Scientist: The target is an ABM domain-containing protein from Actinomycetes.

Target sequence: MDNHYVVIIPIEIDDESEDAYLAMWQDGAELMAAQPGFVRASMFRTVVPGSRFTLVTVAEWETAGHWAEAMNVCPMLAQRTAVVHASGYEAIRTVLPRSEKGGTRTAG

Starting minibinder: SLTAEEVIEILRGLVAEAKAQGPANPRQKRFVMRSYEFAISDYKDEDVLAQLRSLLAEIKADMRKYGIPTDDD

Colleague: None of these binders has been made or assayed; all structures and binding effects are predictions.

Scientist: What does F31N do to the binder?

Colleague: Phe31, on helix 2, rests against target Met24, Asp27, Gly28, Leu31, Met76 and Leu77. The mutation is predicted to weaken binding greatly. No reliable pose emerges, probably because a small polar amide cannot cover this largely nonpolar patch.

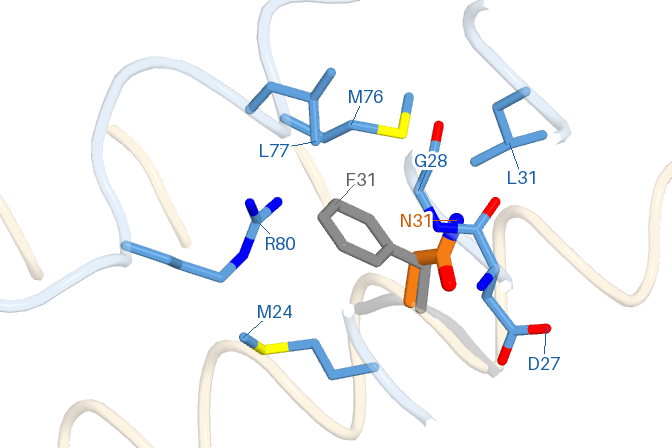
F31N is overlaid on the earlier pose near target Met24, Leu31 and Leu77, with the old side chain gray, the new orange and target residues blue. Here and below, any dashes link polar atoms that lie close in one sampled model; only those that persist from model to model count as bonds in the text.

Scientist: And I10V+R34A?

Colleague: Ile10, on helix 1, has no consistent target contact, while Arg34 touches target Ala23 and Met24 and forms a salt bridge with Asp27. The pair is predicted to be strongly deleterious, leaving no dependable pose. Losing the bridge is a plausible cause, but neither mutation is isolated.

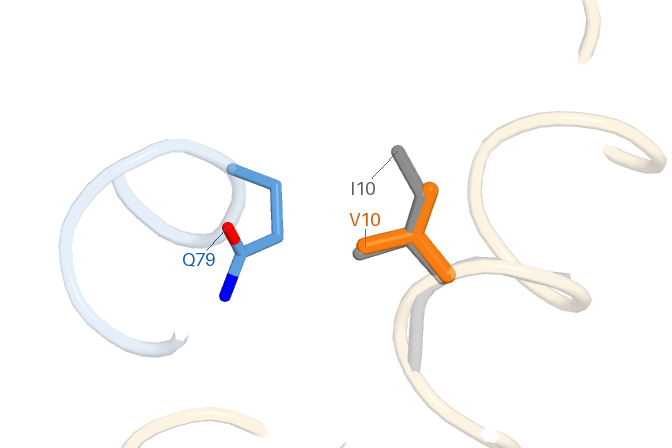
I10V is overlaid on the earlier pose beside target Gln79.

Scientist: What about L11M+F38N?

Colleague: Leu11, on helix 1, makes no lasting target contact; Phe38, on helix 2, meets target Ile13, Tyr21 and Met24. This design is predicted to bind far more weakly, and its placement is uncertain. The missing ring may be responsible, though Met11 could contribute.

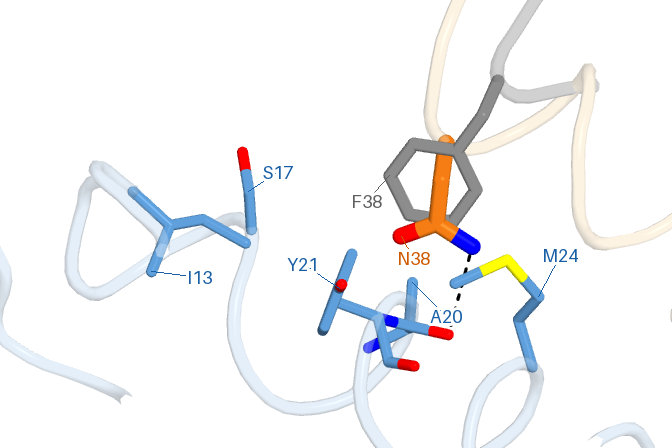
F38N is shown with target Ile13, Tyr21 and Met24.

Scientist: How does F31M fare?

Colleague: It replaces the ring lying between target Met24, Leu31 and Leu77, and is predicted to weaken binding severely. No convincing pose forms. Since methionine is nonpolar, the site seems to need phenylalanine's broad, rigid shape as well as its hydrophobicity.

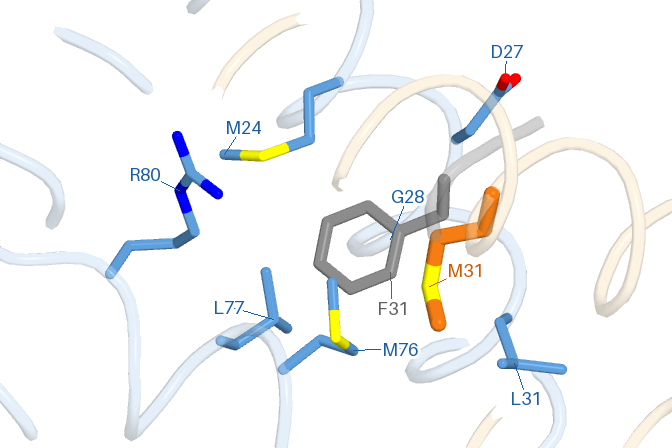
F31M is shown among target Met24, Leu31 and Leu77.

Scientist: What happens with D42Q?

Colleague: Asp42, on helix 2, has no regular partner on the target. Glutamine is predicted to strengthen binding, so this design becomes the template for further mutations. Gln42 hydrogen-bonds to target Ser17, probably helped by its longer reach.

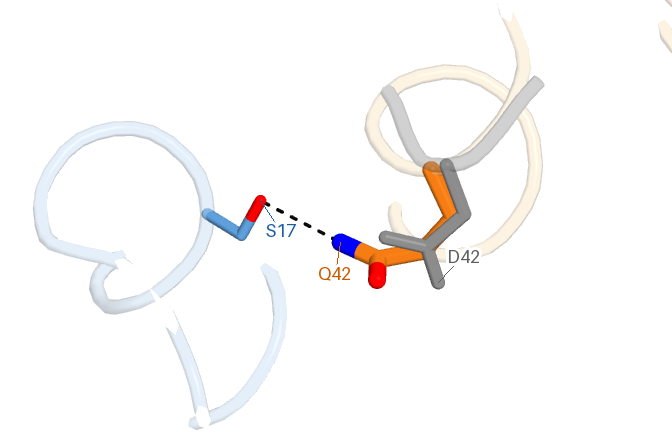
D42Q appears beside target Ser17, with the old binder overlaid on the new pose.

Scientist: And Q28N?

Colleague: Gln28, on helix 2, only grazes target Leu31. The mutation is predicted to be neutral, so the template stays. The shorter amide grazes the same leucine, suggesting that neither contributes much.

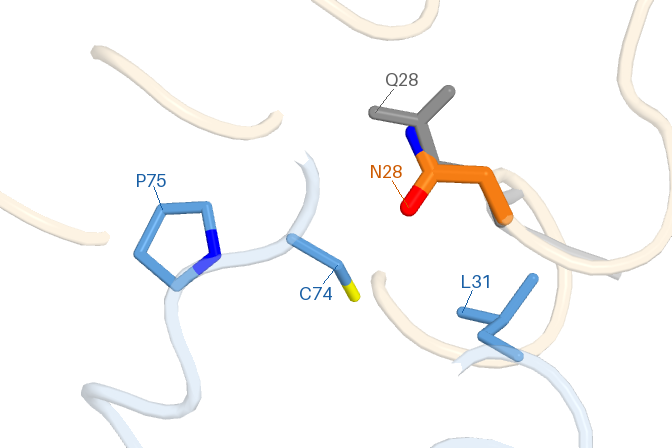
Q28N is shown with target Leu31, Cys74 and Pro75.

Scientist: What about Q28F?

Colleague: From the same faint contact with target Leu31, this design is predicted to bind more tightly and becomes the template. Phe28 settles against that leucine, whose hydrocarbon side chain likely suits a ring better than an amide.

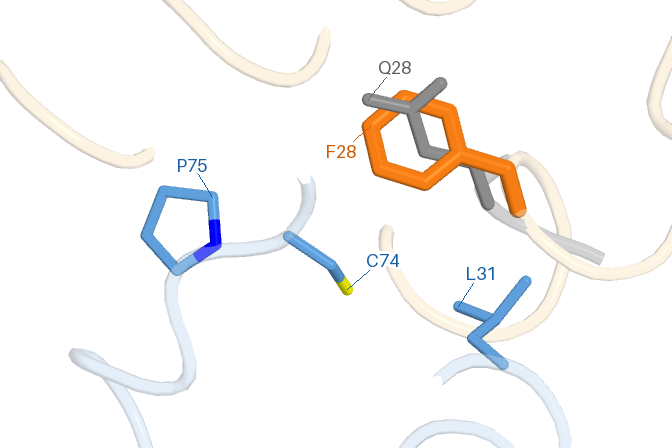
Q28F is shown with target Leu31, Cys74 and Pro75.

Scientist: What does F38Y do?

Colleague: In the template, Phe38 contacts target Ile13, Ala20, Tyr21 and Met24. Tyrosine is predicted to leave binding about the same and is not kept. It retains those partners and adds target Arg80, while binder Ile10 loses target Leu77. The shared ring probably does the main work.

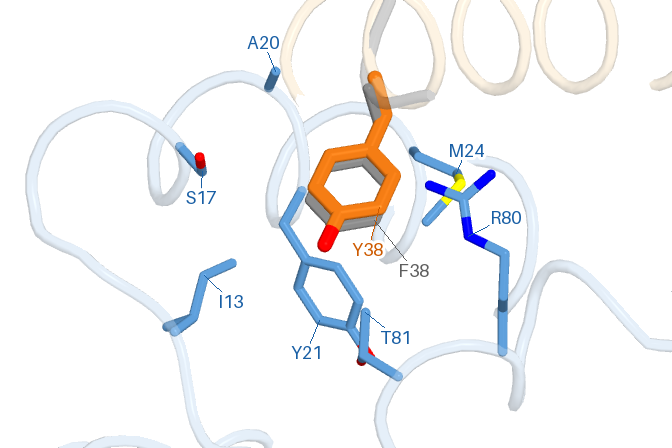
F38Y appears among target Ile13, Tyr21, Met24 and Arg80.

Scientist: And S41T?

Colleague: Ser41, on helix 2, brushes target Ser17. Threonine is predicted to be beneficial and joins the template. It both hydrogen-bonds to and presses against that serine; its extra methyl may add contact while orienting the hydroxyl.

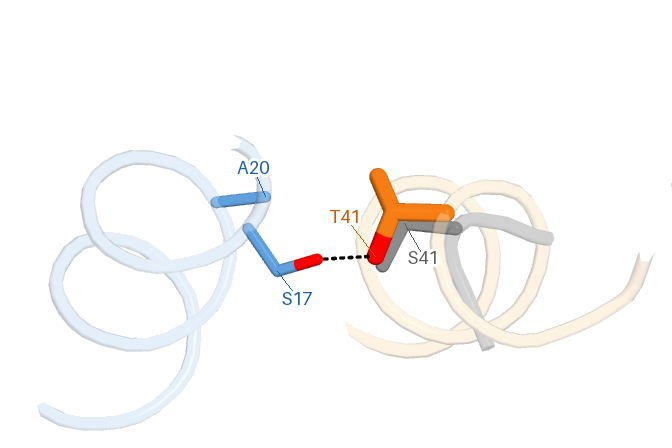
S41T is shown beside target Ser17 and Ala20.

Scientist: How does F38I fare?

Colleague: It replaces the ring that meets target Ile13, Ala20, Tyr21 and Met24, and is predicted to weaken binding sharply. Contact with target Ile13 disappears, as does binder Gln42's hydrogen bond to target Ser17. Isoleucine is hydrophobic, but apparently has the wrong reach and shape.

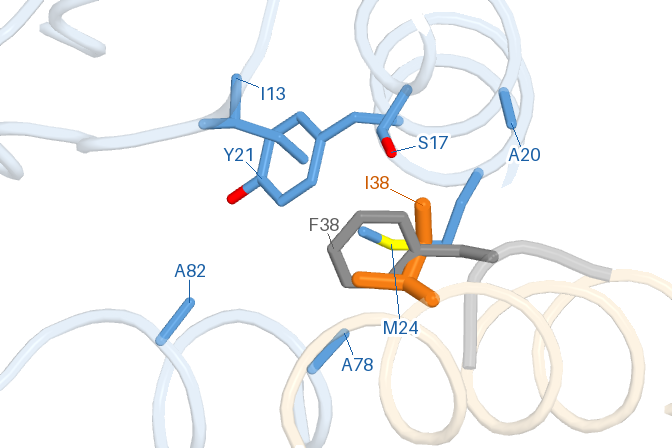
F38I appears among target Ile13, Ala20, Tyr21 and Met24.

Scientist: And F38N alone?

Colleague: The same Phe38 contacts are at stake, and the design is predicted to bind more weakly. Asn38 keeps target Ala20, Tyr21 and Met24 but misses Ile13. At target Ser17, binder Gln42 loses its hydrogen bond while binder Thr41 gains one involving the backbone. That exchange seemingly cannot make up for the ring.

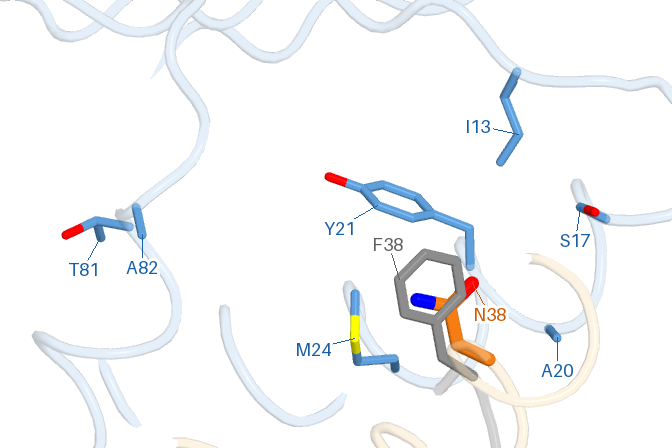
F38N appears with target Ile13, Ser17, Tyr21 and Met24.

Scientist: What happens with R27L?

Colleague: Binder Arg27, on helix 2, lies against target Asp27, Glu30 and Leu31, forming a salt bridge with the aspartate. Leucine is predicted to be neutral, and the template is unchanged. It touches the same residues without the bridge, so close packing may matter more here than charge.

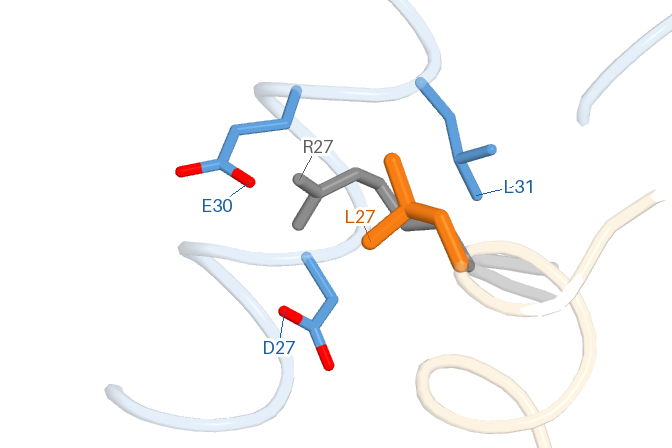
R27L is shown with target Asp27, Glu30 and Leu31.

Scientist: What about E37W?

Colleague: Glu37, on helix 2, scarcely reaches target Ala20. Predicted binding hardly changes, and the mutation is not kept. Tryptophan makes equally marginal contact, so its bulk probably lies outside the interface.

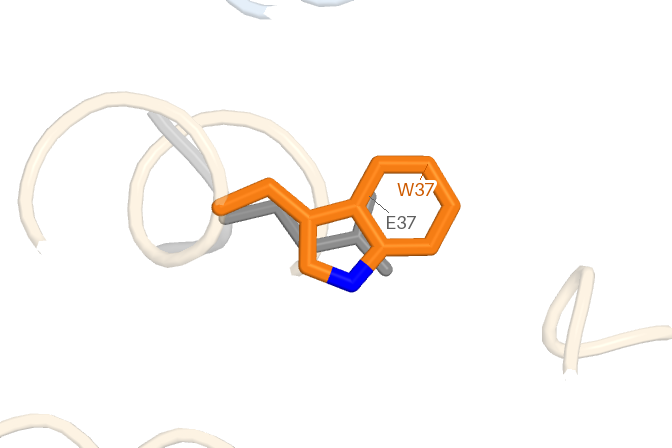
E37W is shown with no target residue near enough to draw.

Scientist: And F38T?

Colleague: Phe38 spans target Ile13, Ala20, Tyr21 and Met24. Threonine is predicted to be highly deleterious. It touches all but Ile13 and hydrogen-bonds to the target backbone at Ala20 and Tyr21, but those bonds appear a poor substitute for aromatic packing.

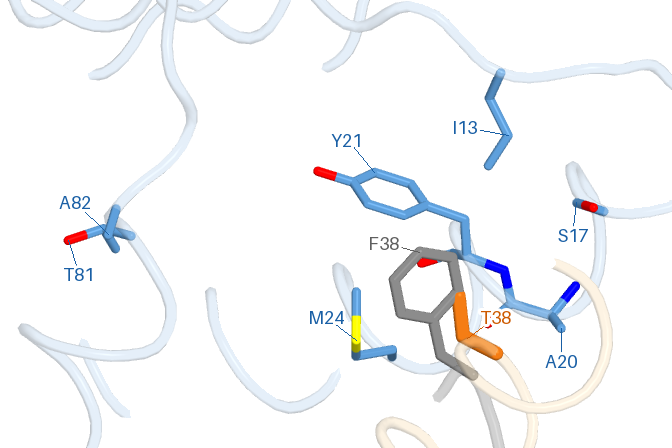
F38T appears among target Ile13, Ala20, Tyr21 and Met24.

Scientist: What does R27Y do?

Colleague: It replaces the arginine that pairs with target Asp27 and leans on Glu30 and Leu31. The design is predicted to bind much more weakly. Tyrosine merely skims target Asp27 and Leu31. Leucine also lacks the salt bridge, so the likelier problem is a rigid ring that fits poorly.

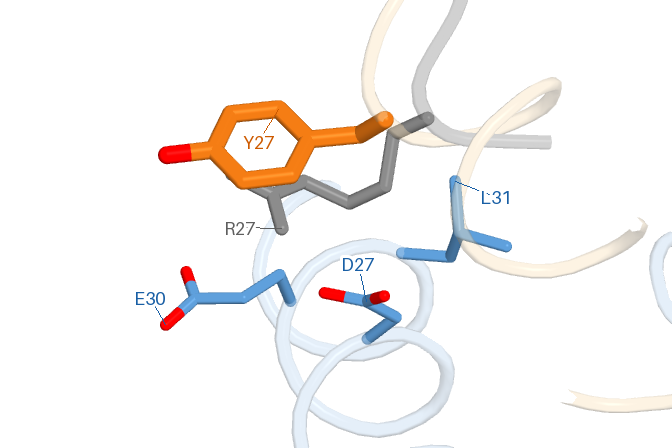
R27Y is shown with target Asp27, Glu30 and Leu31.

Scientist: How does F38A fare?

Colleague: A methyl replaces the side chain covering target Ile13, Ala20, Tyr21 and Met24, which is predicted to weaken binding. Ala38 reaches only target Ala20 and Met24, while binder Thr41 gains a backbone hydrogen bond with target Ser17. Alanine and asparagine cost less than isoleucine and threonine, perhaps because branching next to the backbone adds a penalty here beyond losing the ring.

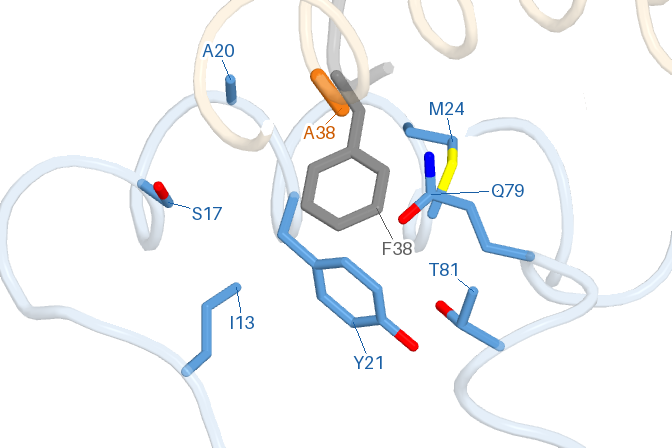
F38A appears among target Ile13, Ala20, Tyr21 and Met24.

Scientist: And L11Y?

Colleague: In this template, Leu11 rests on target Ala78. The mutation is predicted to be neutral and is not carried forward. Tyrosine meets the same alanine, which probably offers little extra surface to a larger residue.

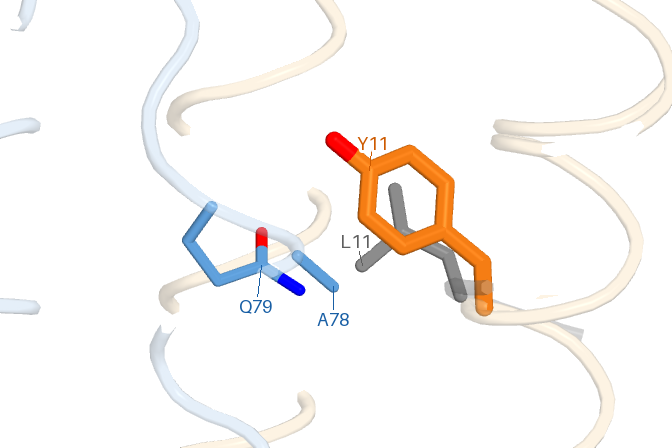
L11Y is shown beside target Ala78 and Gln79.

Scientist: What about R27L+Y36I?

Colleague: Binder Arg27 contacts target Asp27, Glu30 and Leu31, bridging to the aspartate; Tyr36, on binder helix 2, has no persistent target contact. Together the mutations are predicted to strengthen binding, and both enter the template. Leu27 keeps the packing without the bridge, and Ile36 also lacks a stable partner. Since R27L alone is predicted to be neutral, Y36I seems to matter, by itself or in combination, but the contacts do not explain how.

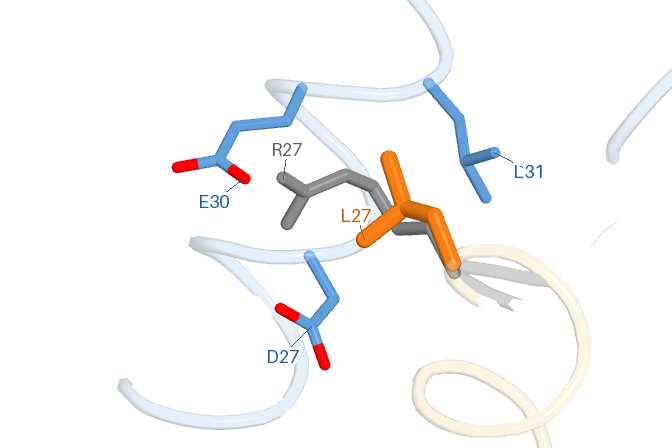
R27L appears beside target Asp27, Glu30 and Leu31.

Scientist: Which design is best overall?

Colleague: The one carrying R27L+Q28F+Y36I+S41T+D42Q. It is predicted to bind far more tightly than the start, with a confidently modelled interface.

Its sequence: SLTAEEVIEILRGLVAEAKAQGPANPLFKRFVMRSIEFAITQYKDEDVLAQLRSLLAEIKADMRKYGIPTDDD

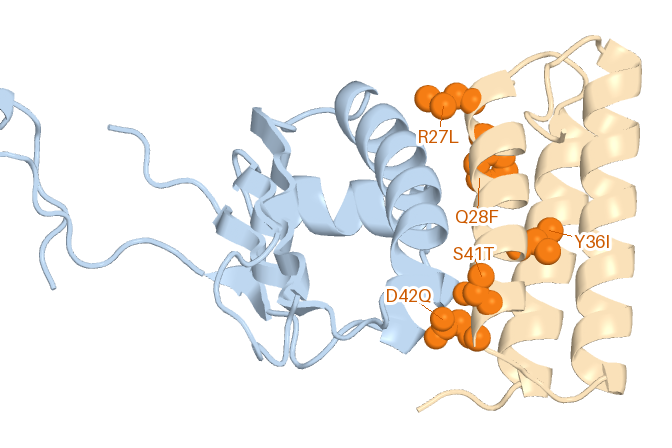
The final complex shows the target in pale blue and the binder in pale orange, with side chains that differ from the start as orange spheres.

Scientist: What does this target want from a binder?

Colleague: The predictions favor aromatic anchors on helix 2: Phe31 against target Met24, Gly28 and Leu31, and phenylalanine or tyrosine at binder position 38, reaching target Ile13, Tyr21 and Met24. Around them, they favor binder Phe28 on target Leu31, leucine or arginine at binder position 27, and hydrogen bonds from binder Thr41 and Gln42 to target Ser17.

In the final model, binder Arg30 and Arg34 form salt bridges with target Asp27, and binder Val7, Ile10 and Leu14 cover target Pro75 and Leu77, though their individual contributions are unresolved. Binder Ile36 is favored alongside Leu27.

The predictions argue against removing either anchor ring, even for methionine or isoleucine, and against tyrosine at binder position 27. Extra bulk at binder positions 11 and 37 brings no predicted gain.